# A helical minibinder against a PIN family toxin

The target was a putative toxin-antitoxin system toxin component of the PIN family, from Desulfovibrionales: MTKAERFVIDSNVLISAALRASGPPAGLLEALHRSTAVLLFSHETQAELVSRLMKNKFDRYVSVPMRQRFLAQLDAVSEYVPIVNRPMGCRDPEDDIFLETAVNGNADCLITGDKDLLAMHPFQGIPILLPAQGLMLFFSG

The starting binder had 69 residues: MKKLKKGTREFRKQKRKDIRKLRKAAEYIGEPEDFVEFLEELLEVPENYSEPMQEAIKELKEEYEELIQ

Here is the predicted structure of the unmutated complex.
């Protein structure tokens, strides 16, 4: 595998990175920001992230302005990919948008902690990896 | 890729390289507790890693667990 440049990242991983400044999700995003890699979104995956991250239950952990800053930082390294909401075979159909975004965006990998998605690895030649595995891609070689 | 045999010079050399890669990743992770979590996550899919890397992961996990104590 050549250098991984195009990442789709599951909403839960991004939310974890927004809520906790240490650990594999945050480390992965730091490595991504320090590289030439891009974060792939569709409007559908971006809308899911925003809807979930801005829920009031997070107010006591990370302020609204801090969560908004996090979203702005992601947008600065993002590329948007159109999808048509095609079924992709996930056990939870709401996860199909991550796979469709990865396929249509020519992703080098999809990063998730979801066991159902991980069990589909590889999907149409696209690796599906844990956050720790994704971080290690920046130190291969 | 040739499978390296445990106990050889080649195995030990590759393990040292793998340890260096893991230590670079530690700089992105933060606290020792979080790095142990990172190493445990890699071990959830041990079949994805060579035997030298698996040993490097386990060796660093023991090292960092002692730092937490």
């Amino acid at each position: 595998m050549t250098k991984a440049e195009r990442f789709v990242i599951d909403s839960n991983v991004l939310i974890s990175a927004a809520l906790r400044a240490s650990g594999p999700p945050a480390g992965l995003l730091e490595a991504l920001h320090r590289s030439t890699a891009v974060l792939l979104f569709s409007h559908e995956t971006q809308a899911e992230l925003v809807s979930r991250l801005m829920k009031n239950k997070f107010d006591r952990y990370v302020s609204v302005p801090m969560r908004q800053r996090f979203l702005a930082q992601l947008d600065a390294v993002s590329e948007y990919v159109p999808i048509v909401n095609r079924p992709m075979g996930c056990r939870d159909p709401e996860d199909d948008i991550f796979l469709e975004t990865a396929v249509n965006g020519n992703a080098d990998c999809l990063i998730t902690g979801d066991k159902d998605l991980l069990a589909m690895h590889p999907f149409q030649g696209i690796p599906i990896l844990l956050p720790a595995q994704g971080l290690m891609l920046f130190f291969s070689g | 890729m040739k499978k390296l045999k445990k106990g050889t010079r080649e195995f030990r050399k590759q393990k040292r390289k793998d340890i260096r890669k893991l230590r670079k990743a530690a700089e992105y992770i933060g606290e020792p507790e979080d790095f142990v979590e990172f190493l445990e996550e890699l071990l959830e899919v041990p079949e994805n890693y060579s035997e030298p890397m698996q040993e490097a992961i386990k060796e660093l996990k023991e090292e960092y667990e002692e730092l937490i104590q």

Binder helix 1 placed Y28 against target G27, E30, A31, R34, L135 and F139. Helix 2 laid F38, E41 and L42 over the target surface around A132, while its D34 and E37 formed salt bridges with target R20. All structures and changes in binding described here came from computation, not experiment. Each step modified the parent, meaning the best design up to that point.

## Helix 2 and the surface around target A132

The first step combined E41L and L42K, and was far inferior by the score. Binder E41 had hydrogen-bonded to the backbone of target A132, and L42 had rested on target A132, Q133 and M136. The variant could not be placed reliably. Leucine cannot make that side-chain bond, and lysine brought charge to a largely nonpolar patch, so either could have been responsible.

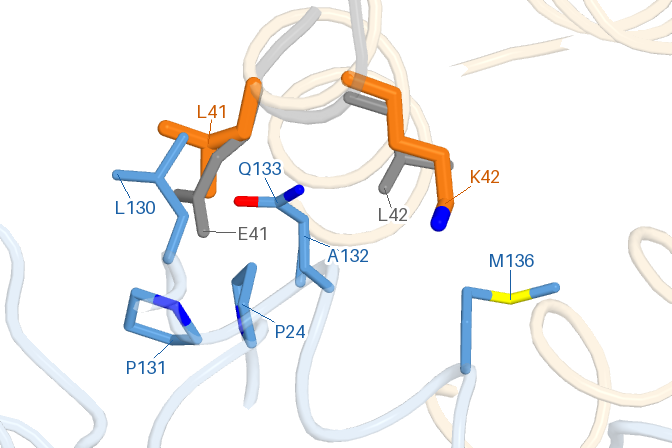
E41L and L42K superimposed on the parent's pose near target A132, Q133 and M136, with old side chains gray, new ones orange and target residues blue. These views use one predicted model apiece and draw its polar contacts as dashes; the description keeps to bonds found in a majority of the models.

A25V with Y49E proved superior by the score and became the parent. Binder V25 kept alanine's contact with target F139 while offering more nonpolar surface. In the binder's loop, E49 hydrogen-bonded to target Q133, which tyrosine had only grazed. Both changes plausibly helped, though contacts also shifted along helix 1.

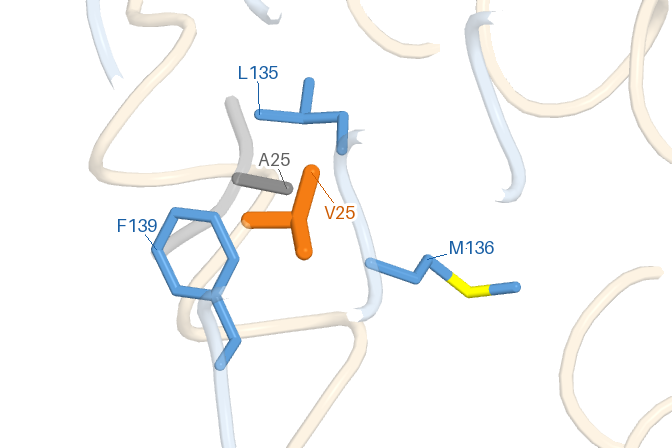
A25V beside target L135, M136 and F139.

Next came I29V and E41D, which scored far below the new parent. Neither residue at binder position 29 held a steady contact. The shorter D41 lost the bond to the target A132 backbone and only brushed target P24, L130 and A132. That was the visible loss, but the pairing left the cause unproven.

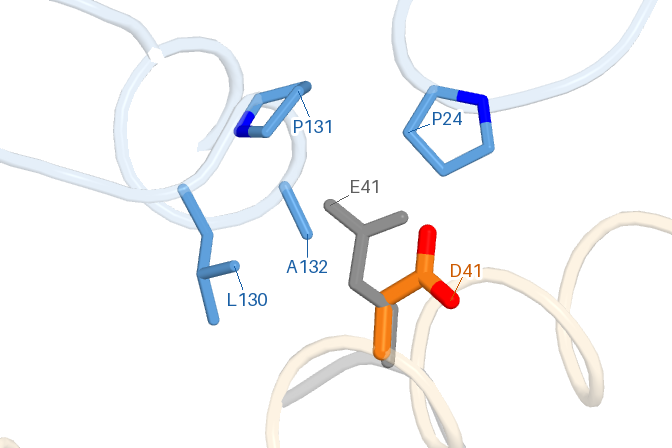
E41D near target P24, L130, P131 and A132.

E37V with L42R was also far inferior, and no dependable pose emerged. Valine could not retain the salt bridge to target R20, and arginine put a large charged group where leucine had fitted against target A132 and M136.

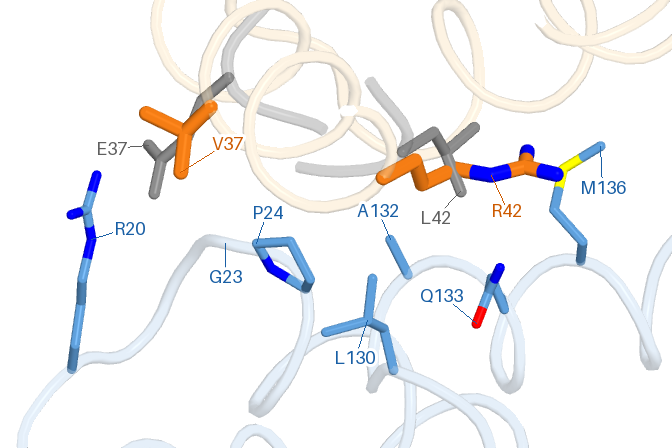
L42R and E37V with target R20, A132, Q133 and M136.

## Helix 1 at target F139, and helix 2 at target R20

Replacing V25E and Y28A together gave a far inferior score. Binder Y28 had packed against target G27, L135 and F139 and hydrogen-bonded to the backbone of target G27 and A31. Alanine removed that ring, while glutamate put a charge beside target F139. Both probably disfavored nonpolar packing, and the binder's position became uncertain.

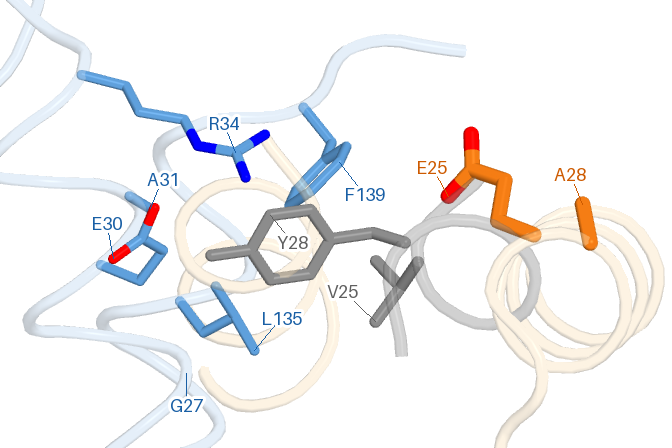
Y28A and V25E overlaid on the parent's pose, with target G27, A31, L135 and F139.

The following step made K24S, Y28F, E37R and E41V, and ranked far beneath the parent. No trustworthy complex resulted. The replaced side chains had made polar contacts with the backbone of target S140, G27, A31 and A132, and with target R20, which might now have repelled binder R37. With so much changed, phenylalanine at 28 could not be judged separately.

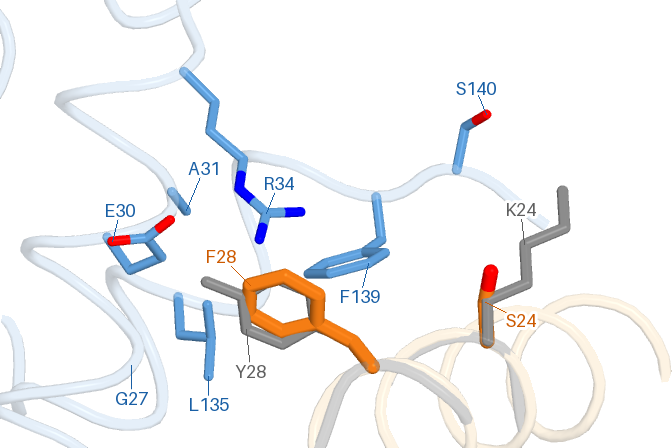
Y28F and K24S overlaid on the parent's pose, with target G27, A31, F139 and S140.

E37L with L42E was far inferior too, again without a settled pose. The pair removed the charge that complemented target R20 and introduced one beside target A132 and M136. Charges of both signs at binder position 42 had now accompanied a lost pose, suggesting a preference for nonpolar residues.

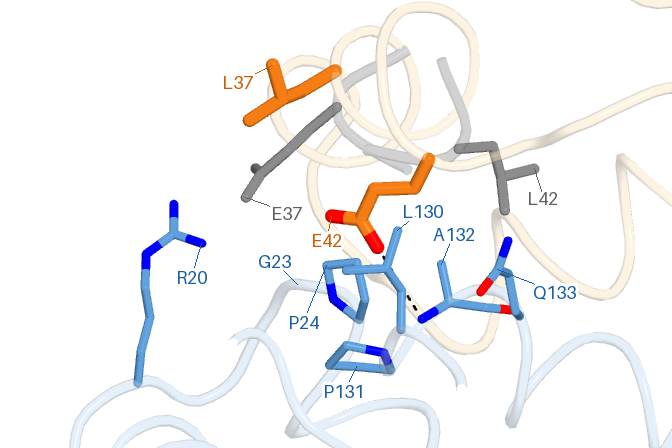
L42E and E37L near target R20, A132 and Q133.

For V25S and E37D, the score was much inferior to the parent's. Binder S25 still touched target F139, but was smaller and more polar than valine. D37 kept the negative charge yet made no steady contact, apparently too short to reach target R20.

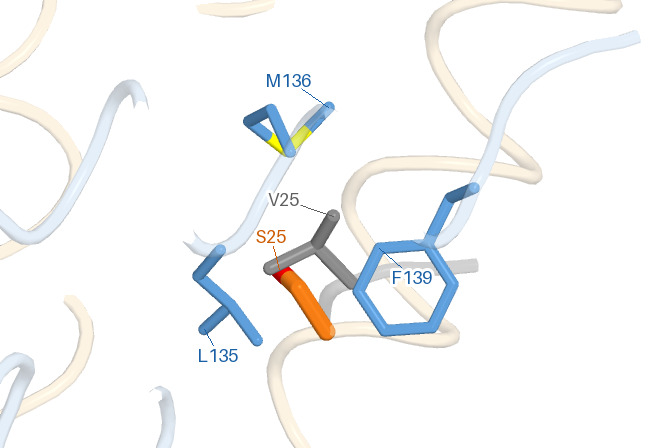
V25S beside target L135, M136 and F139.

K17R, R20L, E37K and L42V together produced a far inferior design. Binder positions 17 and 20 kept their contacts with target G141, only a faint one for 17, and K37 lost the salt bridge. Binder V42 still met target A132, Q133 and M136, so a smaller nonpolar residue could occupy this patch, although its own effect on the score was unknown.

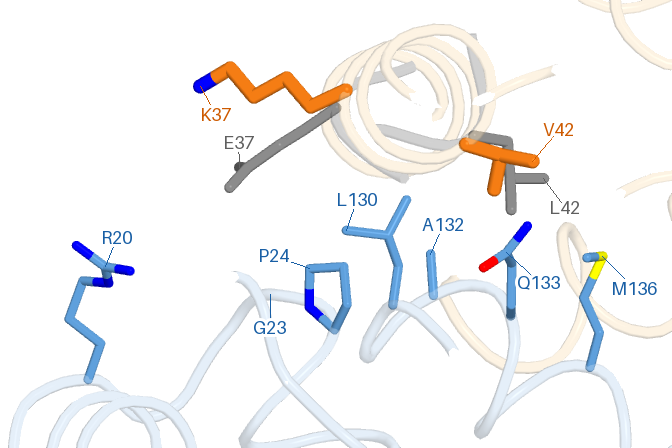
L42V and E37K with target R20, A132, Q133 and M136.

Y28I with E49L was inferior by the score, by a plain rather than a large margin. Binder I28 packed on target G27, R34 and F139, but lost target L135 and tyrosine's backbone hydrogen bonds. Binder L49 gave up the bond to target Q133. A sizeable nonpolar residue at 28 thus seemed enough to preserve a pose, while covering the site differently.

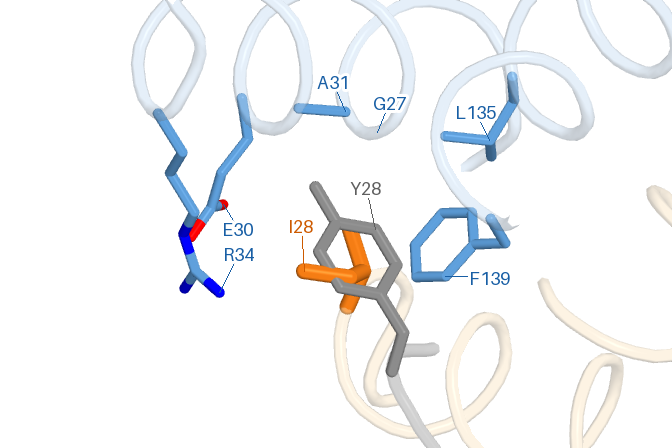
Y28I among target G27, R34, L135 and F139.

## Around target P24 and the target's C-terminus

The pair R20S and E37Y scored as far inferior. Binder S20 scarcely reached target G141, which arginine had packed against. Binder Y37 exchanged the salt bridge with target R20 for packing on target P24, and that new contact evidently did not offset the combined changes.

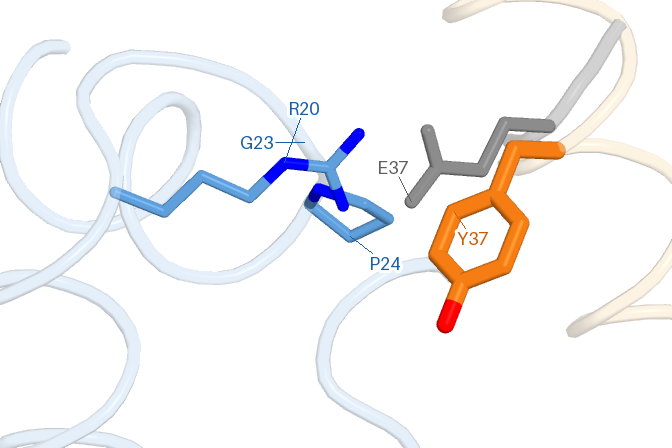
E37Y near target R20, G23 and P24.

V25I, E41K, N48D and E62K made up the next step, whose score was far inferior. Binder I25 added contact with target L135, D48 hydrogen-bonded to target Q133, and position 62 stayed off the interface. Binder K41, however, lost the bond to the target A132 backbone and most of its packing. Lysine cannot accept a hydrogen bond as glutamate does, which may have outweighed the gains.

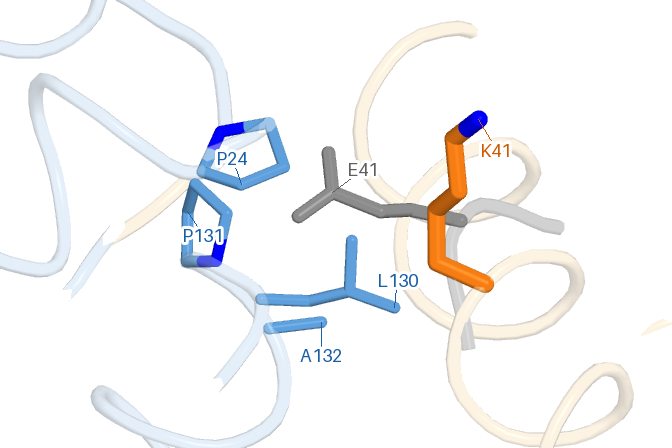
E41K near target P24, L130, P131 and A132.

With K24L and V25Y the design was again far inferior, and its placement unreliable. Leucine could not reproduce binder K24's bond to the target S140 backbone. Tyrosine may also have been too bulky beside target F139, where alanine, serine, valine and isoleucine had all fitted.

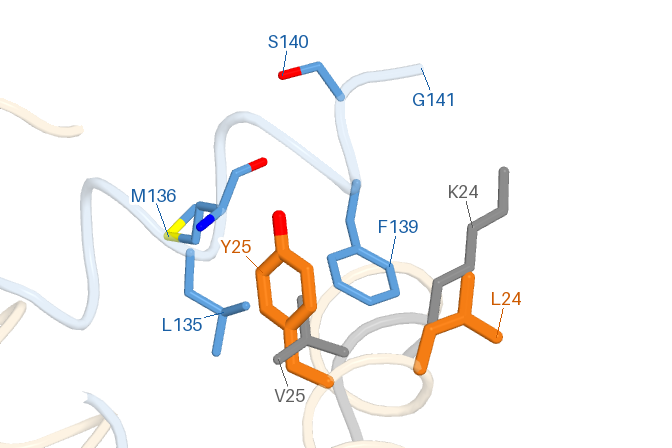
V25Y and K24L overlaid among target L135, M136, F139 and S140.

F38A with E41M fell far below the parent by the score. Binder F38 had covered target A132, L135 and M136, and alanine probably left a hollow there. Methionine also lacked E41's carboxylate for the target A132 backbone. No clear pose remained.

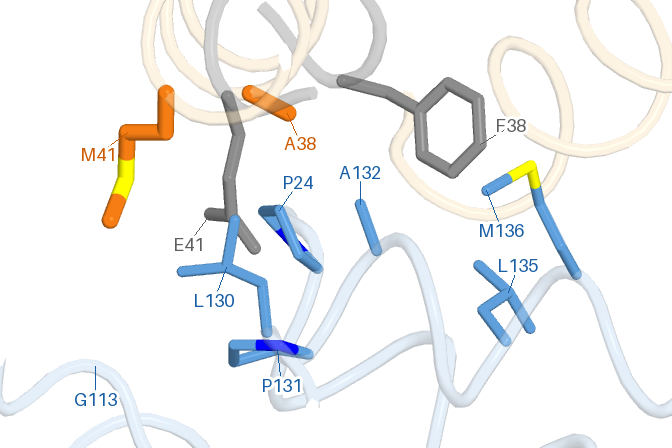
E41M and F38A with target P24, A132, L135 and M136.

## The target's S22 loop and the flanking helices

The combination of I29V, E37Q, P46A and E49Y was superior by the score and was carried forward. Binder V29 packed on target G23 and formed a backbone-to-backbone hydrogen bond with it. Binder Q37 merely skimmed target P24, and the restored Y49 lost the bond to target Q133, so neither that bond nor the salt bridge from 37 was indispensable. Binder A46 made no steady contact, though removing a proline may have steadied helix 2. No single replacement could be credited.

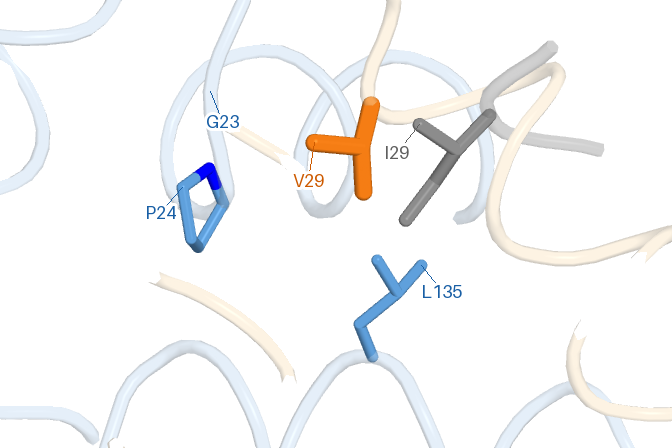
I29V beside target G23, P24 and L135.

E41D with I68L then scored as superior, giving the next parent. Binder D41 again lost the bond to the target A132 backbone, and L68 lay away from the target. Elsewhere, binder V29 and E31 gained backbone hydrogen bonds with target S22, perhaps reflecting better seating against that loop. V29 and D41 had also been together in a far inferior variant, so their effect seemed to depend on the surrounding sequence, in a way the contacts did not explain.

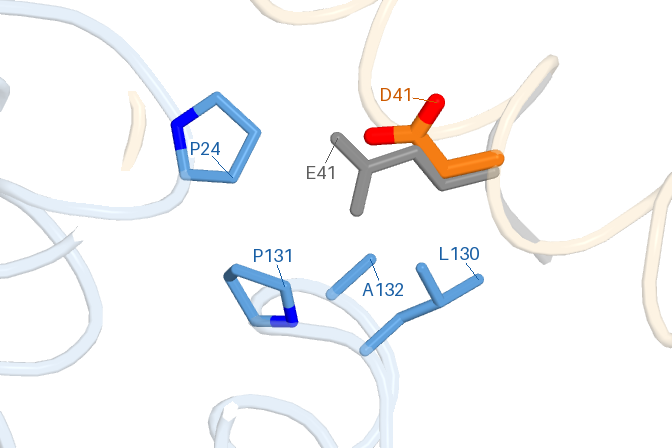
E41D with target P24, L130, P131 and A132.

Y28N with Y49P was far inferior by the score and yielded no credible pose. Asparagine was probably too small and polar to replace binder Y28's broad contact, from target G27 and R34 across to L135 and F139. Binder Y49 had touched the target only lightly, but proline could have altered the loop.

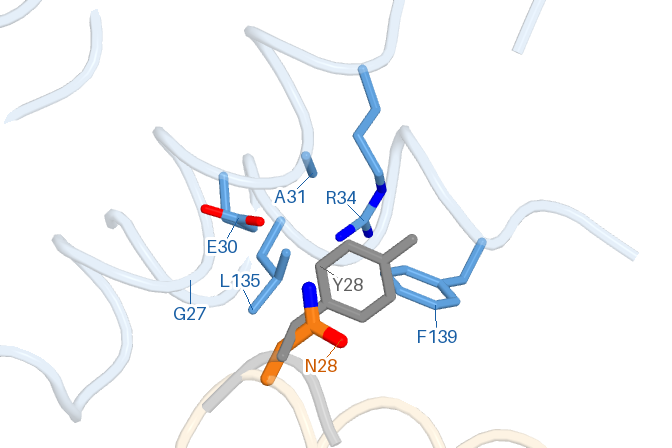
Y28N among target G27, E30, A31, R34, L135 and F139.

A far inferior score also followed K21N and L42R. Binder K21 had lain against target F139, and asparagine offered less aliphatic length. Arginine again placed a charge beside target A132 and M136, and as with every charged residue tried at 42, the pose was unresolved.

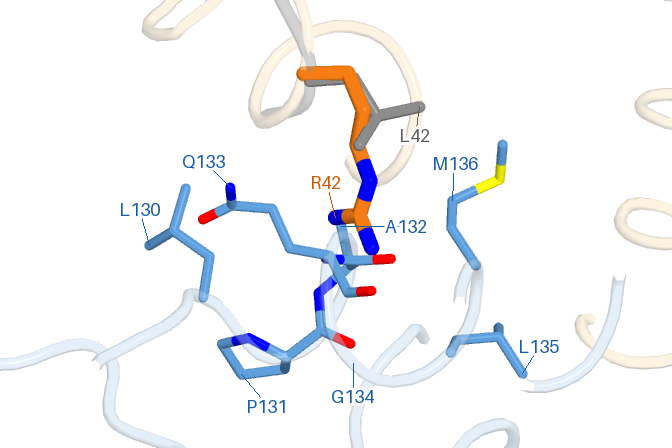
L42R superimposed on the parent's pose near target A132, Q133 and M136.

L22Y, K24E, V29R and F38L, made together, were far inferior to the parent. They altered contacts with target M136, F139, the S22 loop and the patch around A132, respectively. Crowding by the larger residues or lost aromatic packing at binder position 38 might have mattered, but the uncertain pose could not distinguish these.

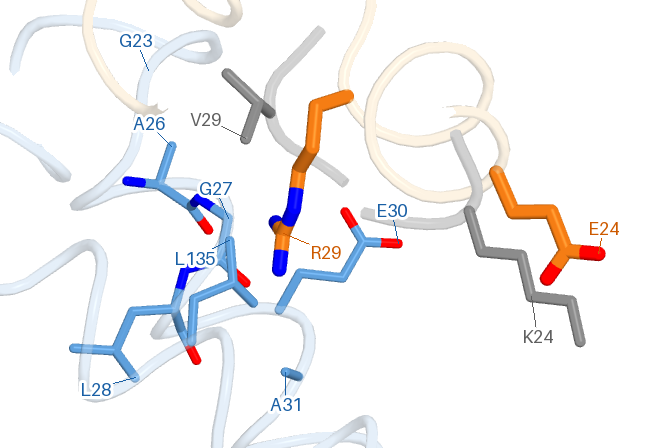
V29R and K24E superimposed on the parent's pose, with target G23, G27, E30 and L135.

## The resulting interface

The best design came from the E41D and I68L step: MKKLKKGTREFRKQKRKDIRKLRKVAEYVGEPEDFVQFLEDLLEVAENYSEPMQEAIKELKEEYEELLQ

It differed from the start by A25V, I29V, E37Q, E41D, P46A and I68L. It was far superior to the start by the score, and its predicted interface was confident.

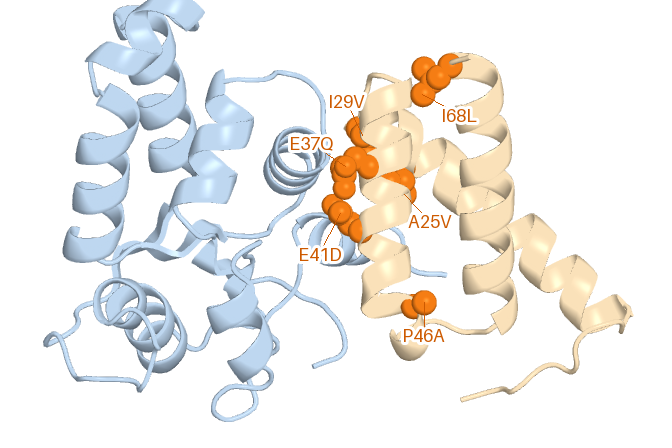
The whole final complex, with the target pale blue, the binder pale orange and side chains differing from the start as orange spheres.

The predictions favored nonpolar coverage of target A132, L135, M136 and F139. On the binder, that meant a broad ring at Y28, an aromatic at F38, an uncharged aliphatic at L42 and a modest nonpolar residue at V25, supported by L22, V45, M53 and the long side chains of K21 and K24. At the polar edge, the favored design had backbone hydrogen bonds from V29 and E31 to the target's S22 loop. Binder D34, which was never varied, paired with target R20 and S22.

Binder positions 37 and 41 depended on context: glutamine and aspartate served in the best design, while nonpolar or positive residues there appeared only in inferior variants. The predictions argued against charge at 42, polar or very bulky residues at 25, and shrinking 28 or 38. Because replacements always came in groups, these preferences remained inferences.